Mutating a nanobody against a bacterial DUF5615 domain-containing protein

The target was a DUF5615 domain-containing protein from Bacteria: MKLLLDEMWPPDMAGQLRHRGHDVEAVAERPELRGQPDPVVFDIAQTEGRAVVTENVIDYRPLAAVAISRGGSHCGLILTSNRRFPRHDPRTAGRLVTALHELLSRGLDLRDREYWVS

The starting binder was this nanobody, numbered sequentially along its chain: QVQLQESGGGLVQPGGSLRLSCAASGFTVSKYSLSWVRQAPGEGREWVSYISVRRGIIYYARSVKGRFTIARDNVKNTLYLLMDSLKSDDTAVYYCARLDIRSGGSSSLWHWGQGTQVTVSS

Predicted starting complex, target first:
Amino acid sequence: MKLLLDEMWPPDMAGQLRHRGHDVEAVAERPELRGQPDPVVFDIAQTEGRAVVTENVIDYRPLAAVAISRGGSHCGLILTSNRRFPRHDPRTAGRLVTALHELLSRGLDLRDREYWVS
Amino acid sequence: QVQLQESGGGLVQPGGSLRLSCAASGFTVSKYSLSWVRQAPGEGREWVSYISVRRGIIYYARSVKGRFTIARDNVKNTLYLLMDSLKSDDTAVYYCARLDIRSGGSSSLWHWGQGTQVTVSS
């Protein structure tokens, strides 16, 4: 499973997950994705076969629903909450990297699904 | 070898219409995600419209939704932007762009055309 971390997450997180052998990229490290509207970022992620990791349920859940409603699919939506992964806490990035590493190591298929990181 | 040639710009009055064309060579328009991007004098680039390689996926900027239409012509290997109800705020250089799909960790970049000027003036 390949991941794309949305713009709210530091690019260093993607680097750490790549060091552990996972195919992970961040919007923040890709000039062609920075500043793009969420629908375009989501579509590019699908074209590359990447599940999107985001806290922004309001913007991304409808995009995923549209993908399914057209008889299509999406590569998965991995959701975080500020309650469990508060972005103001400097420890959050490390905790999320650990959680995503464990998720990726399980070899799950998240096609057409949401997954809440706990 | 990959080339994008925009045309169809010009001077038009407010409320008028134009059709921009982007003739592609070195690749097939149906196999790539493509965009129209505009830049007004002294401003940053604004992404106007996007058409995905995935069937049926199209995006329009809020500022042009309902007035502009993006379309492919696979026979002519050309991307179009049909612009209706033009306003002075639509004055800009319009660029066609192709998204190169990243493979194997290579950096992906938009491949740009040279642009065509659209001027909306009374």

Every structure and outcome here came from computation, not from experiment.

1. The mutant with arginine in place of Tyr50 and glycine in place of Ser52 was predicted to be a far weaker binder than the starting design. Both original CDR2 residues had hydrogen-bonded to the target's Asp43, and the tyrosine had also rested against that aspartate and Val40. The mutant could not be placed reliably, but removing both hydroxyl groups beside one carboxylate plausibly contributed to the loss.

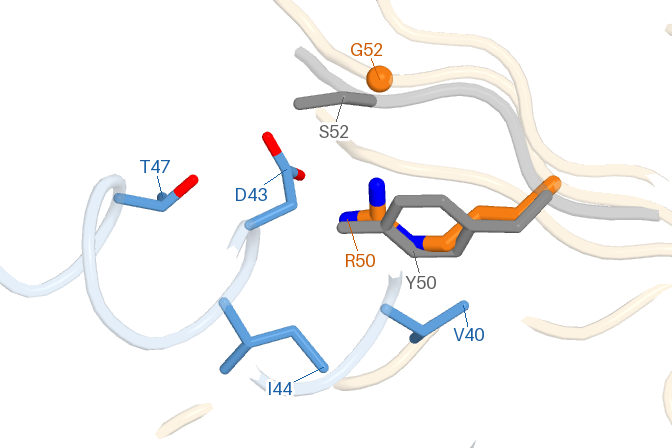
Arginine in place of Tyr50 and glycine in place of Ser52, with old side chains gray, new ones orange, and target residues, including Val40 and Asp43, blue. In every panel, a dashed line is a polar contact in that particular model; some don't hold up in repeat predictions, and the text doesn't count them.

2. The binder bearing asparagine in place of Tyr59 and leucine in place of Arg102 was expected to engage the target far less tightly than the starting design. Tyr59, in CDR2, had lain against the target's Pro39 and Val40, while Arg102, in CDR3, had formed a salt bridge with its Glu25. No trustworthy structure emerged, though a small polar amide seemed a poor substitute for a ring on that nonpolar patch.

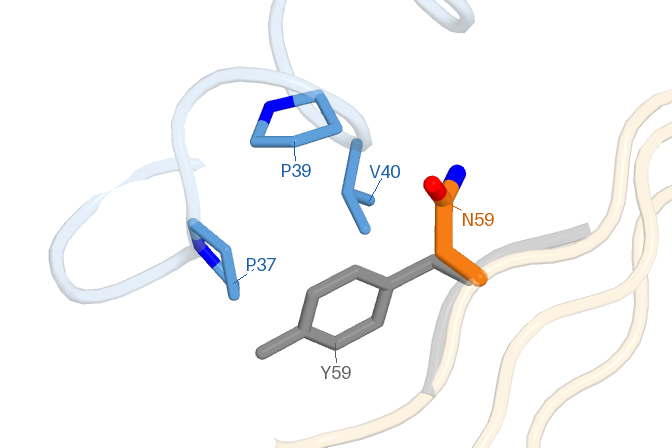
Asparagine in place of Tyr59, overlaid on the earlier pose beside target Pro37, Pro39 and Val40.

3. The model suggested that valine in place of Leu99 and isoleucine in place of Arg102 left affinity far lower than before. Leu99, in CDR3, had touched the target's Ile44. The shorter valine may have fallen short of it, and isoleucine could not form the salt bridge, but the mutant's placement was too uncertain to confirm any cause.

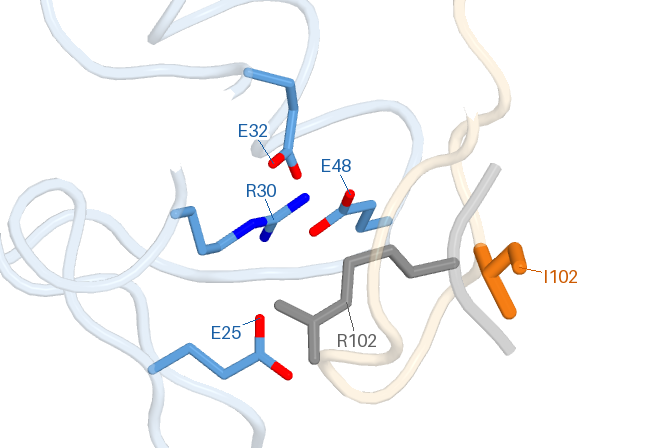
Isoleucine in place of Arg102, overlaid on the earlier pose near target Glu25, Arg30 and Glu32.

4. Next came aspartate in place of Arg102 and leucine in place of Ser108. Relative to the starting design, predicted affinity was lowered. Reversing the charge gave up the pairing with the target's Glu25, but also removed a positive charge near its Arg30. The binder's Ser108 had made no lasting contact, and the new arrangement remained unresolved.

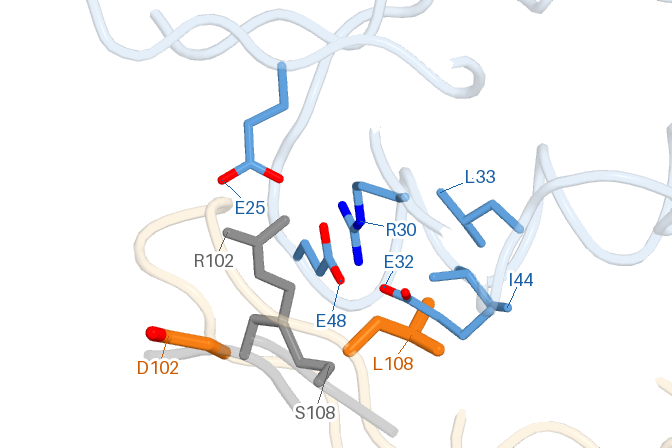
Aspartate in place of Arg102 and leucine in place of Ser108, overlaid near target Glu25, Arg30 and Glu48.

5. The bottom line on threonine in place of Ser52 and tyrosine in place of Arg54 was much poorer predicted binding than at the start. Both original residues had held the target's Asp43, the serine by a hydrogen bond and the arginine by a salt bridge. With no dependable model of this complex, the lost charge and crowding by threonine's extra methyl group were only possible explanations.

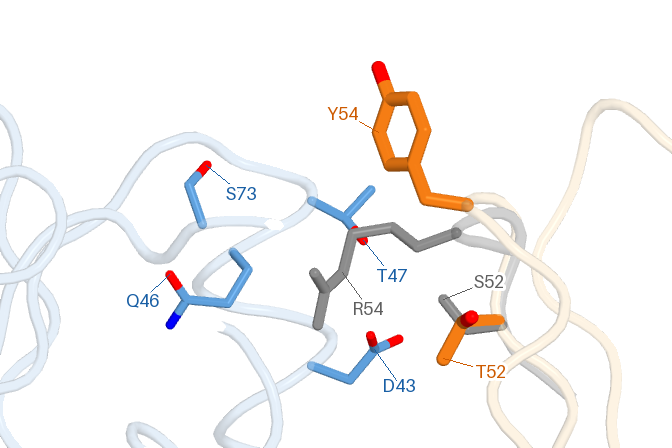
Threonine in place of Ser52 and tyrosine in place of Arg54, overlaid near target Asp43 and Gln46.

6. The mutant with tryptophan in place of Leu99 and tyrosine in place of Arg102 performed far worse in the predictions than the starting design. It found no convincing position on the target. The bulky indole may not have fitted where leucine had met the target's Ile44, and tyrosine offered no charge for its Glu25.

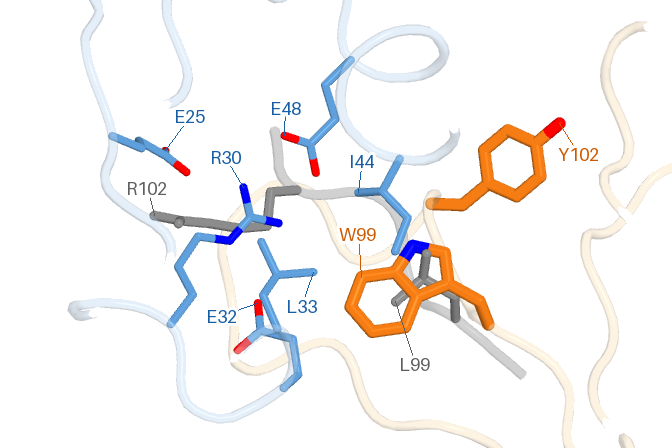
Tryptophan in place of Leu99 and tyrosine in place of Arg102, with target Glu25, Arg30 and Ile44.

7. The mutant with aspartate in place of Arg102 and arginine in place of Ser107, set against the starting design, was a stronger predicted binder. Asp102 made no stable contact, but position 107, previously idle, now formed a salt bridge with the target's Glu32 and lay against its Arg30 despite their like charges. The binder shifted, and its Ile57 left the target's Asp43. Since Asp102 had also appeared in the weaker fourth mutant, moving the positive charge along CDR3 seemed more useful than simply reversing it. Both mutations were carried forward.

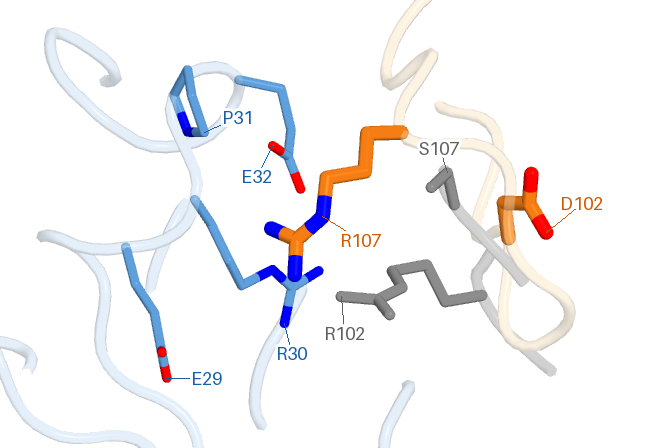
Aspartate in place of Arg102 and arginine in place of Ser107, with the old binder overlaid on the new pose near target Arg30 and Glu32.

8. The binder bearing methionine in place of Leu99 and valine in place of Leu109 was modelled as engaging the target less tightly than the best design so far. Methionine kept the contact with the target's Ile44 and added its Thr47, while the binder's Ser108 reached target Glu48. Position 109 had no steady partner either way. These contacts did not explain the decline.

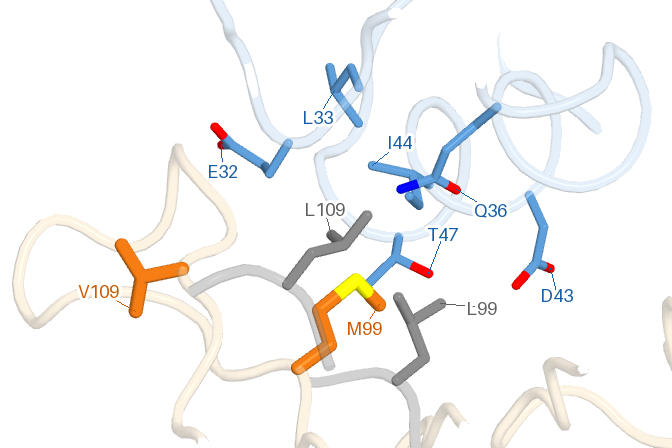
Methionine in place of Leu99 and valine in place of Leu109, with target Glu32, Ile44 and Thr47.

9. The model suggested that phenylalanine in place of Arg54 and glycine in place of Leu109 left affinity much lower than before. Arg54 had paired with the target's Asp43, leaned on its Gln46 and hydrogen-bonded to its Thr47. A phenyl ring could supply neither polar interaction, and glycine may have loosened CDR3, although no reliable structure was available to check this.

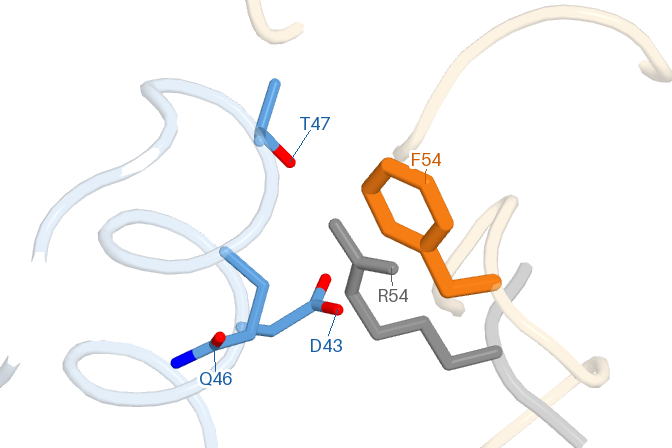
Phenylalanine in place of Arg54, with target Asp43, Gln46 and Thr47.

10. Then came isoleucine in place of Leu99 and asparagine in place of Arg107. Relative to the best design so far, computed affinity was lowered. Isoleucine only grazed the target's Ile44 and Glu32, and asparagine lost the arginine's contacts, including the salt bridge. New contacts from the binder's Arg54 to the backbone of target Ser73, and from its Ser108 to target Glu32, apparently did not compensate.

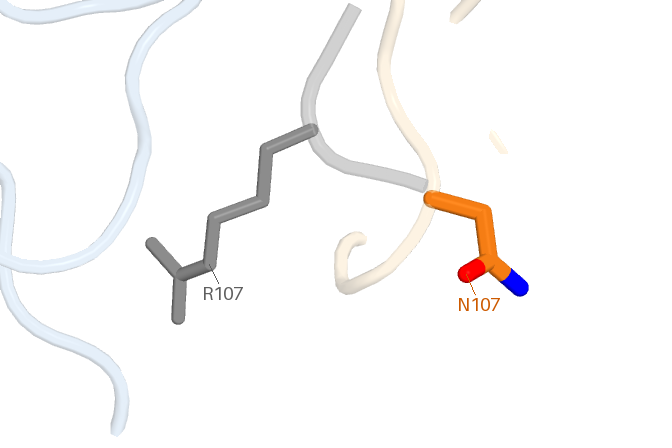
Asparagine in place of Arg107, with the old binder overlaid on the new pose.

11. The bottom line on tyrosine in place of Arg55 and serine in place of Arg107 was predicted binding that stayed about the same. Arg55 had had no steady partner, whereas tyrosine lay against the target's Phe42, Gln46 and Ala67 and made backbone-mediated hydrogen bonds with its Arg70 and Ser73. The binder shifted and gained further nonpolar contacts, but lost the salt bridges at positions 54 and 107. Gains and losses seemed to cancel, and neither mutation was kept.

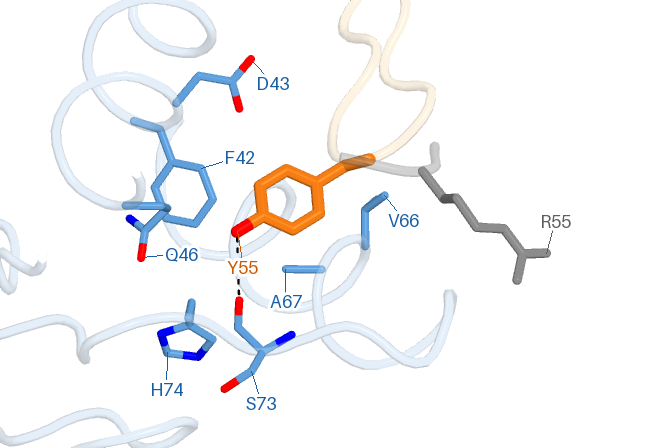
Tyrosine in place of Arg55, with target Phe42, Gln46, Ala67 and Ser73.

12. The mutant with phenylalanine in place of both Tyr50 and Tyr59 was predicted to perform better than the best design so far. Phe50 still covered the target's Val40 and Asp43, though without the hydrogen bond, and Phe59 still covered its Pro37 and Pro39. Elsewhere, the binder's Ile57 reached target Val66, and its Ser108 reached target Ile44 and Glu48. The rings thus appeared to matter more than their hydroxyls on this largely nonpolar patch. Both mutations were kept.

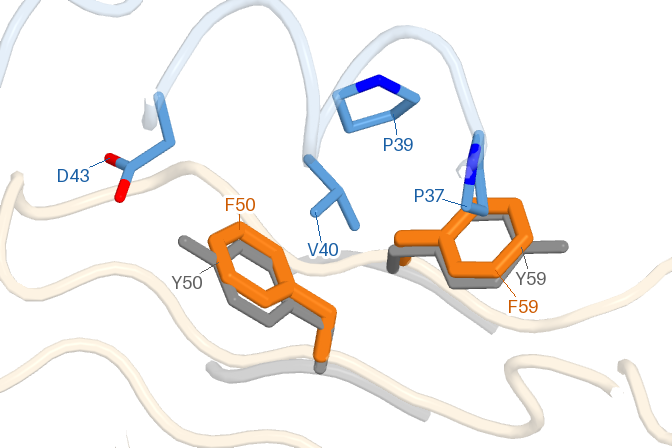
Phenylalanine in place of Tyr50 and Tyr59, with target Pro37, Pro39, Val40 and Asp43.

13. The mutant with glutamine in place of Arg107 and isoleucine in place of Ser108, set against the best design so far, was a far weaker predicted binder. By now Arg107 had been pairing with the target's Glu25, and Ser108 had been hydrogen-bonding to its Glu48 through both backbone and side chain. The mutant's position was uncertain, but losing the charge and the hydroxyl probably weakened the hold on these glutamates.

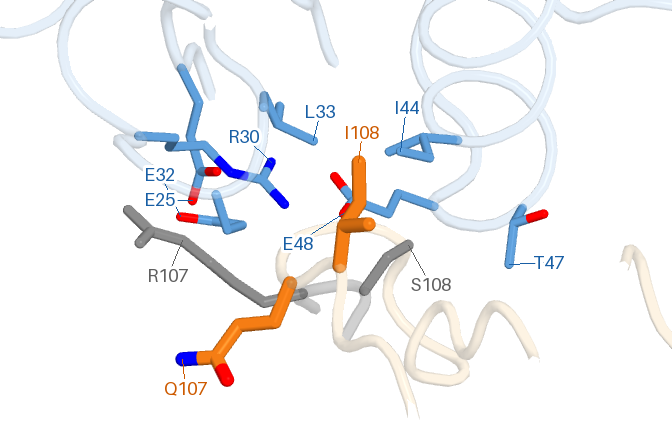
Glutamine in place of Arg107 and isoleucine in place of Ser108, overlaid on the earlier pose near target Glu25, Arg30 and Glu48.

14. The binder bearing isoleucine in place of Arg54 and glutamine in place of Leu99 was expected to engage the target less tightly than the best design so far. Isoleucine lost the contacts with the target's Asp43 and Gln46, and the binder's Trp110 lost a hydrogen bond to target Gln36. The new glutamine stayed against the target's Ile44 and hydrogen-bonded to its Asp43 and Thr47, but these neutral bonds apparently did not offset the losses.

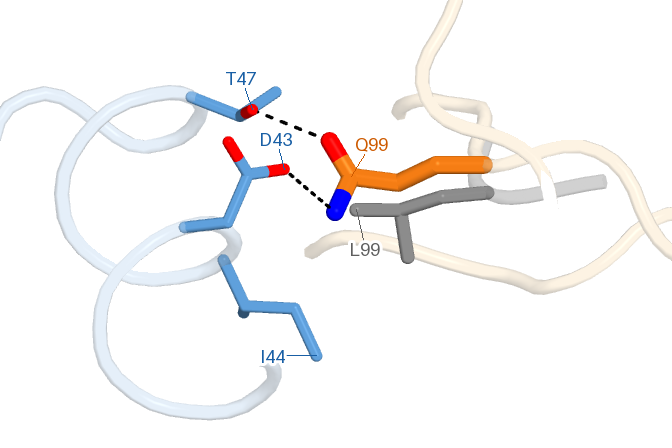
Glutamine in place of Leu99, with target Asp43, Ile44 and Thr47.

15. The model suggested that leucine in place of Ile57 and histidine in place of Leu109 left affinity higher than before. Leu57 kept the contact with the target's Val66 but not its Phe42, and position 109 still had no regular partner. The binder's Leu99 gained target Thr47, and its Gly105 backbone hydrogen-bonded to target Lys2, while its Ser108 left target Ile44. The benefit may therefore have been indirect, and could not be assigned to either mutation. Both were carried forward.

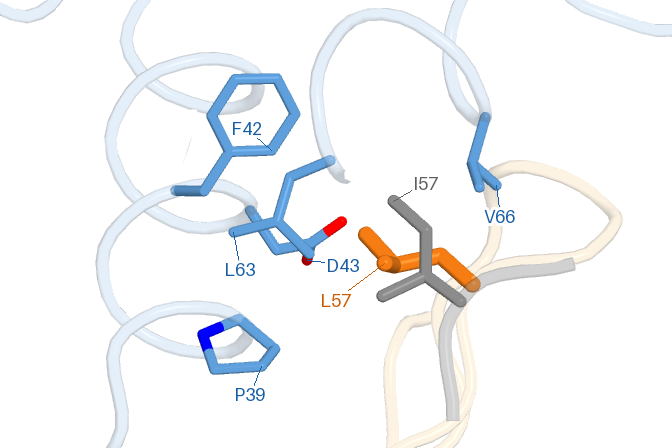
Leucine in place of Ile57, with target Phe42, Leu63 and Val66.

16. Another mutant had tryptophan in place of Leu99 and arginine in place of Ser106. Relative to the best design so far, predicted affinity was sharply lowered. Leu99 had sat against the target's Ile44 and Thr47, and the Ser106 backbone had hydrogen-bonded to the target's Arg50. No credible complex emerged. Tryptophan may again have been too large, and the two arginines may have repelled each other.

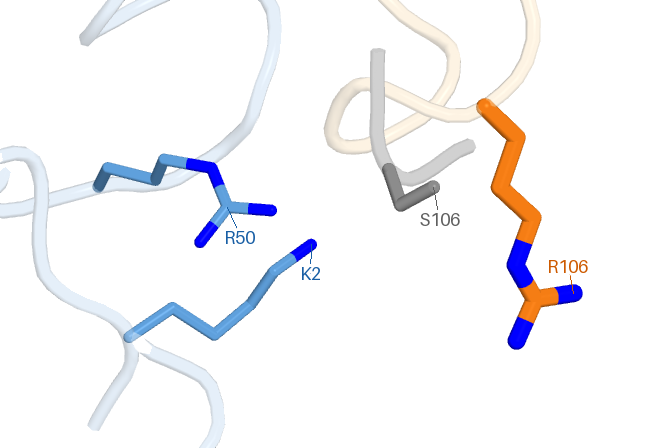
Arginine in place of Ser106, overlaid on the earlier pose near target Lys2 and Arg50.

17. The bottom line on tyrosine in place of Arg54 and leucine in place of Ile101 was poorer predicted binding than for the best design so far. Tyrosine still touched the target's Gln46, but lost the hydrogen bond to that residue's backbone and the salt bridge with target Asp43. Leucine, in CDR3, met the target's Thr47 and Glu48 just as isoleucine had, making position 54 the likelier cause.

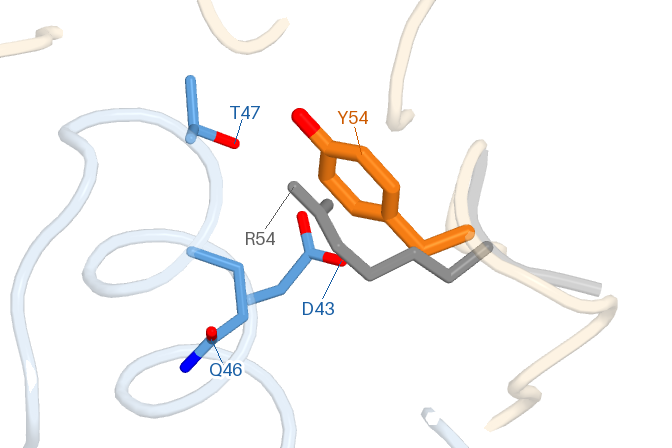
Tyrosine in place of Arg54, with target Asp43, Gln46 and Thr47.

The best design overall was the fifteenth mutant, carrying Phe50, Leu57, Phe59, Asp102, Arg107 and His109. It was predicted to bind far better than the starting design, and its interface was modelled with confidence.

Its sequence was: QVQLQESGGGLVQPGGSLRLSCAASGFTVSKYSLSWVRQAPGEGREWVSFISVRRGLIFYARSVKGRFTIARDNVKNTLYLLMDSLKSDDTAVYYCARLDIDSGGSRSHWHWGQGTQVTVSS

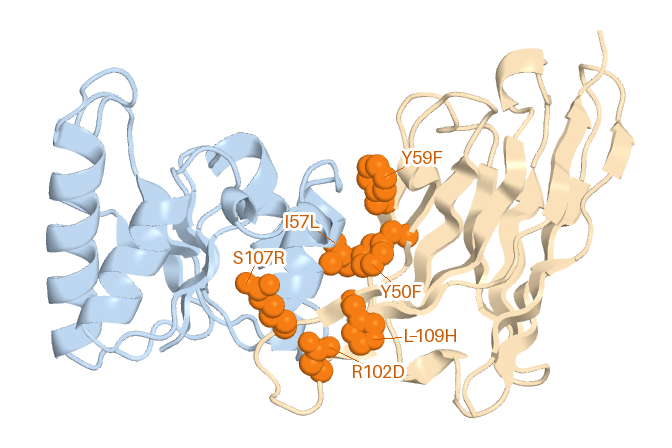
The whole final complex, with the target pale blue, the binder pale orange and the side chains that differ from the start as orange spheres.

The predictions favored a binder that surrounded the target's helical Asp43 with hydrogen bonds from Ser33 and Ser52 and a salt bridge from Arg54. Beside these, the binder's aromatic Trp47, Phe50, Phe59 and Trp110 covered the target's stretch from Gln36 to Val40, with phenylalanine preferred to tyrosine at 50 and 59 as a pair. Medium-sized aliphatic residues at 57, 99 and 101 met the target's Val66, Ile44 and Thr47. In CDR3, the favored arrangement put arginine at 107 rather than 102, near the target's Glu25, and a small hydrogen-bonding serine at 108 against its Glu48.

The predictions disfavored every mutant that replaced the binder's Arg54, Ser52, Ser108 or Leu99, or that removed the ring at 50 or 59, and both mutants with tryptophan at 99 fared far worse. Because the mutations always came in pairs, these were patterns to avoid rather than isolated effects of single residues.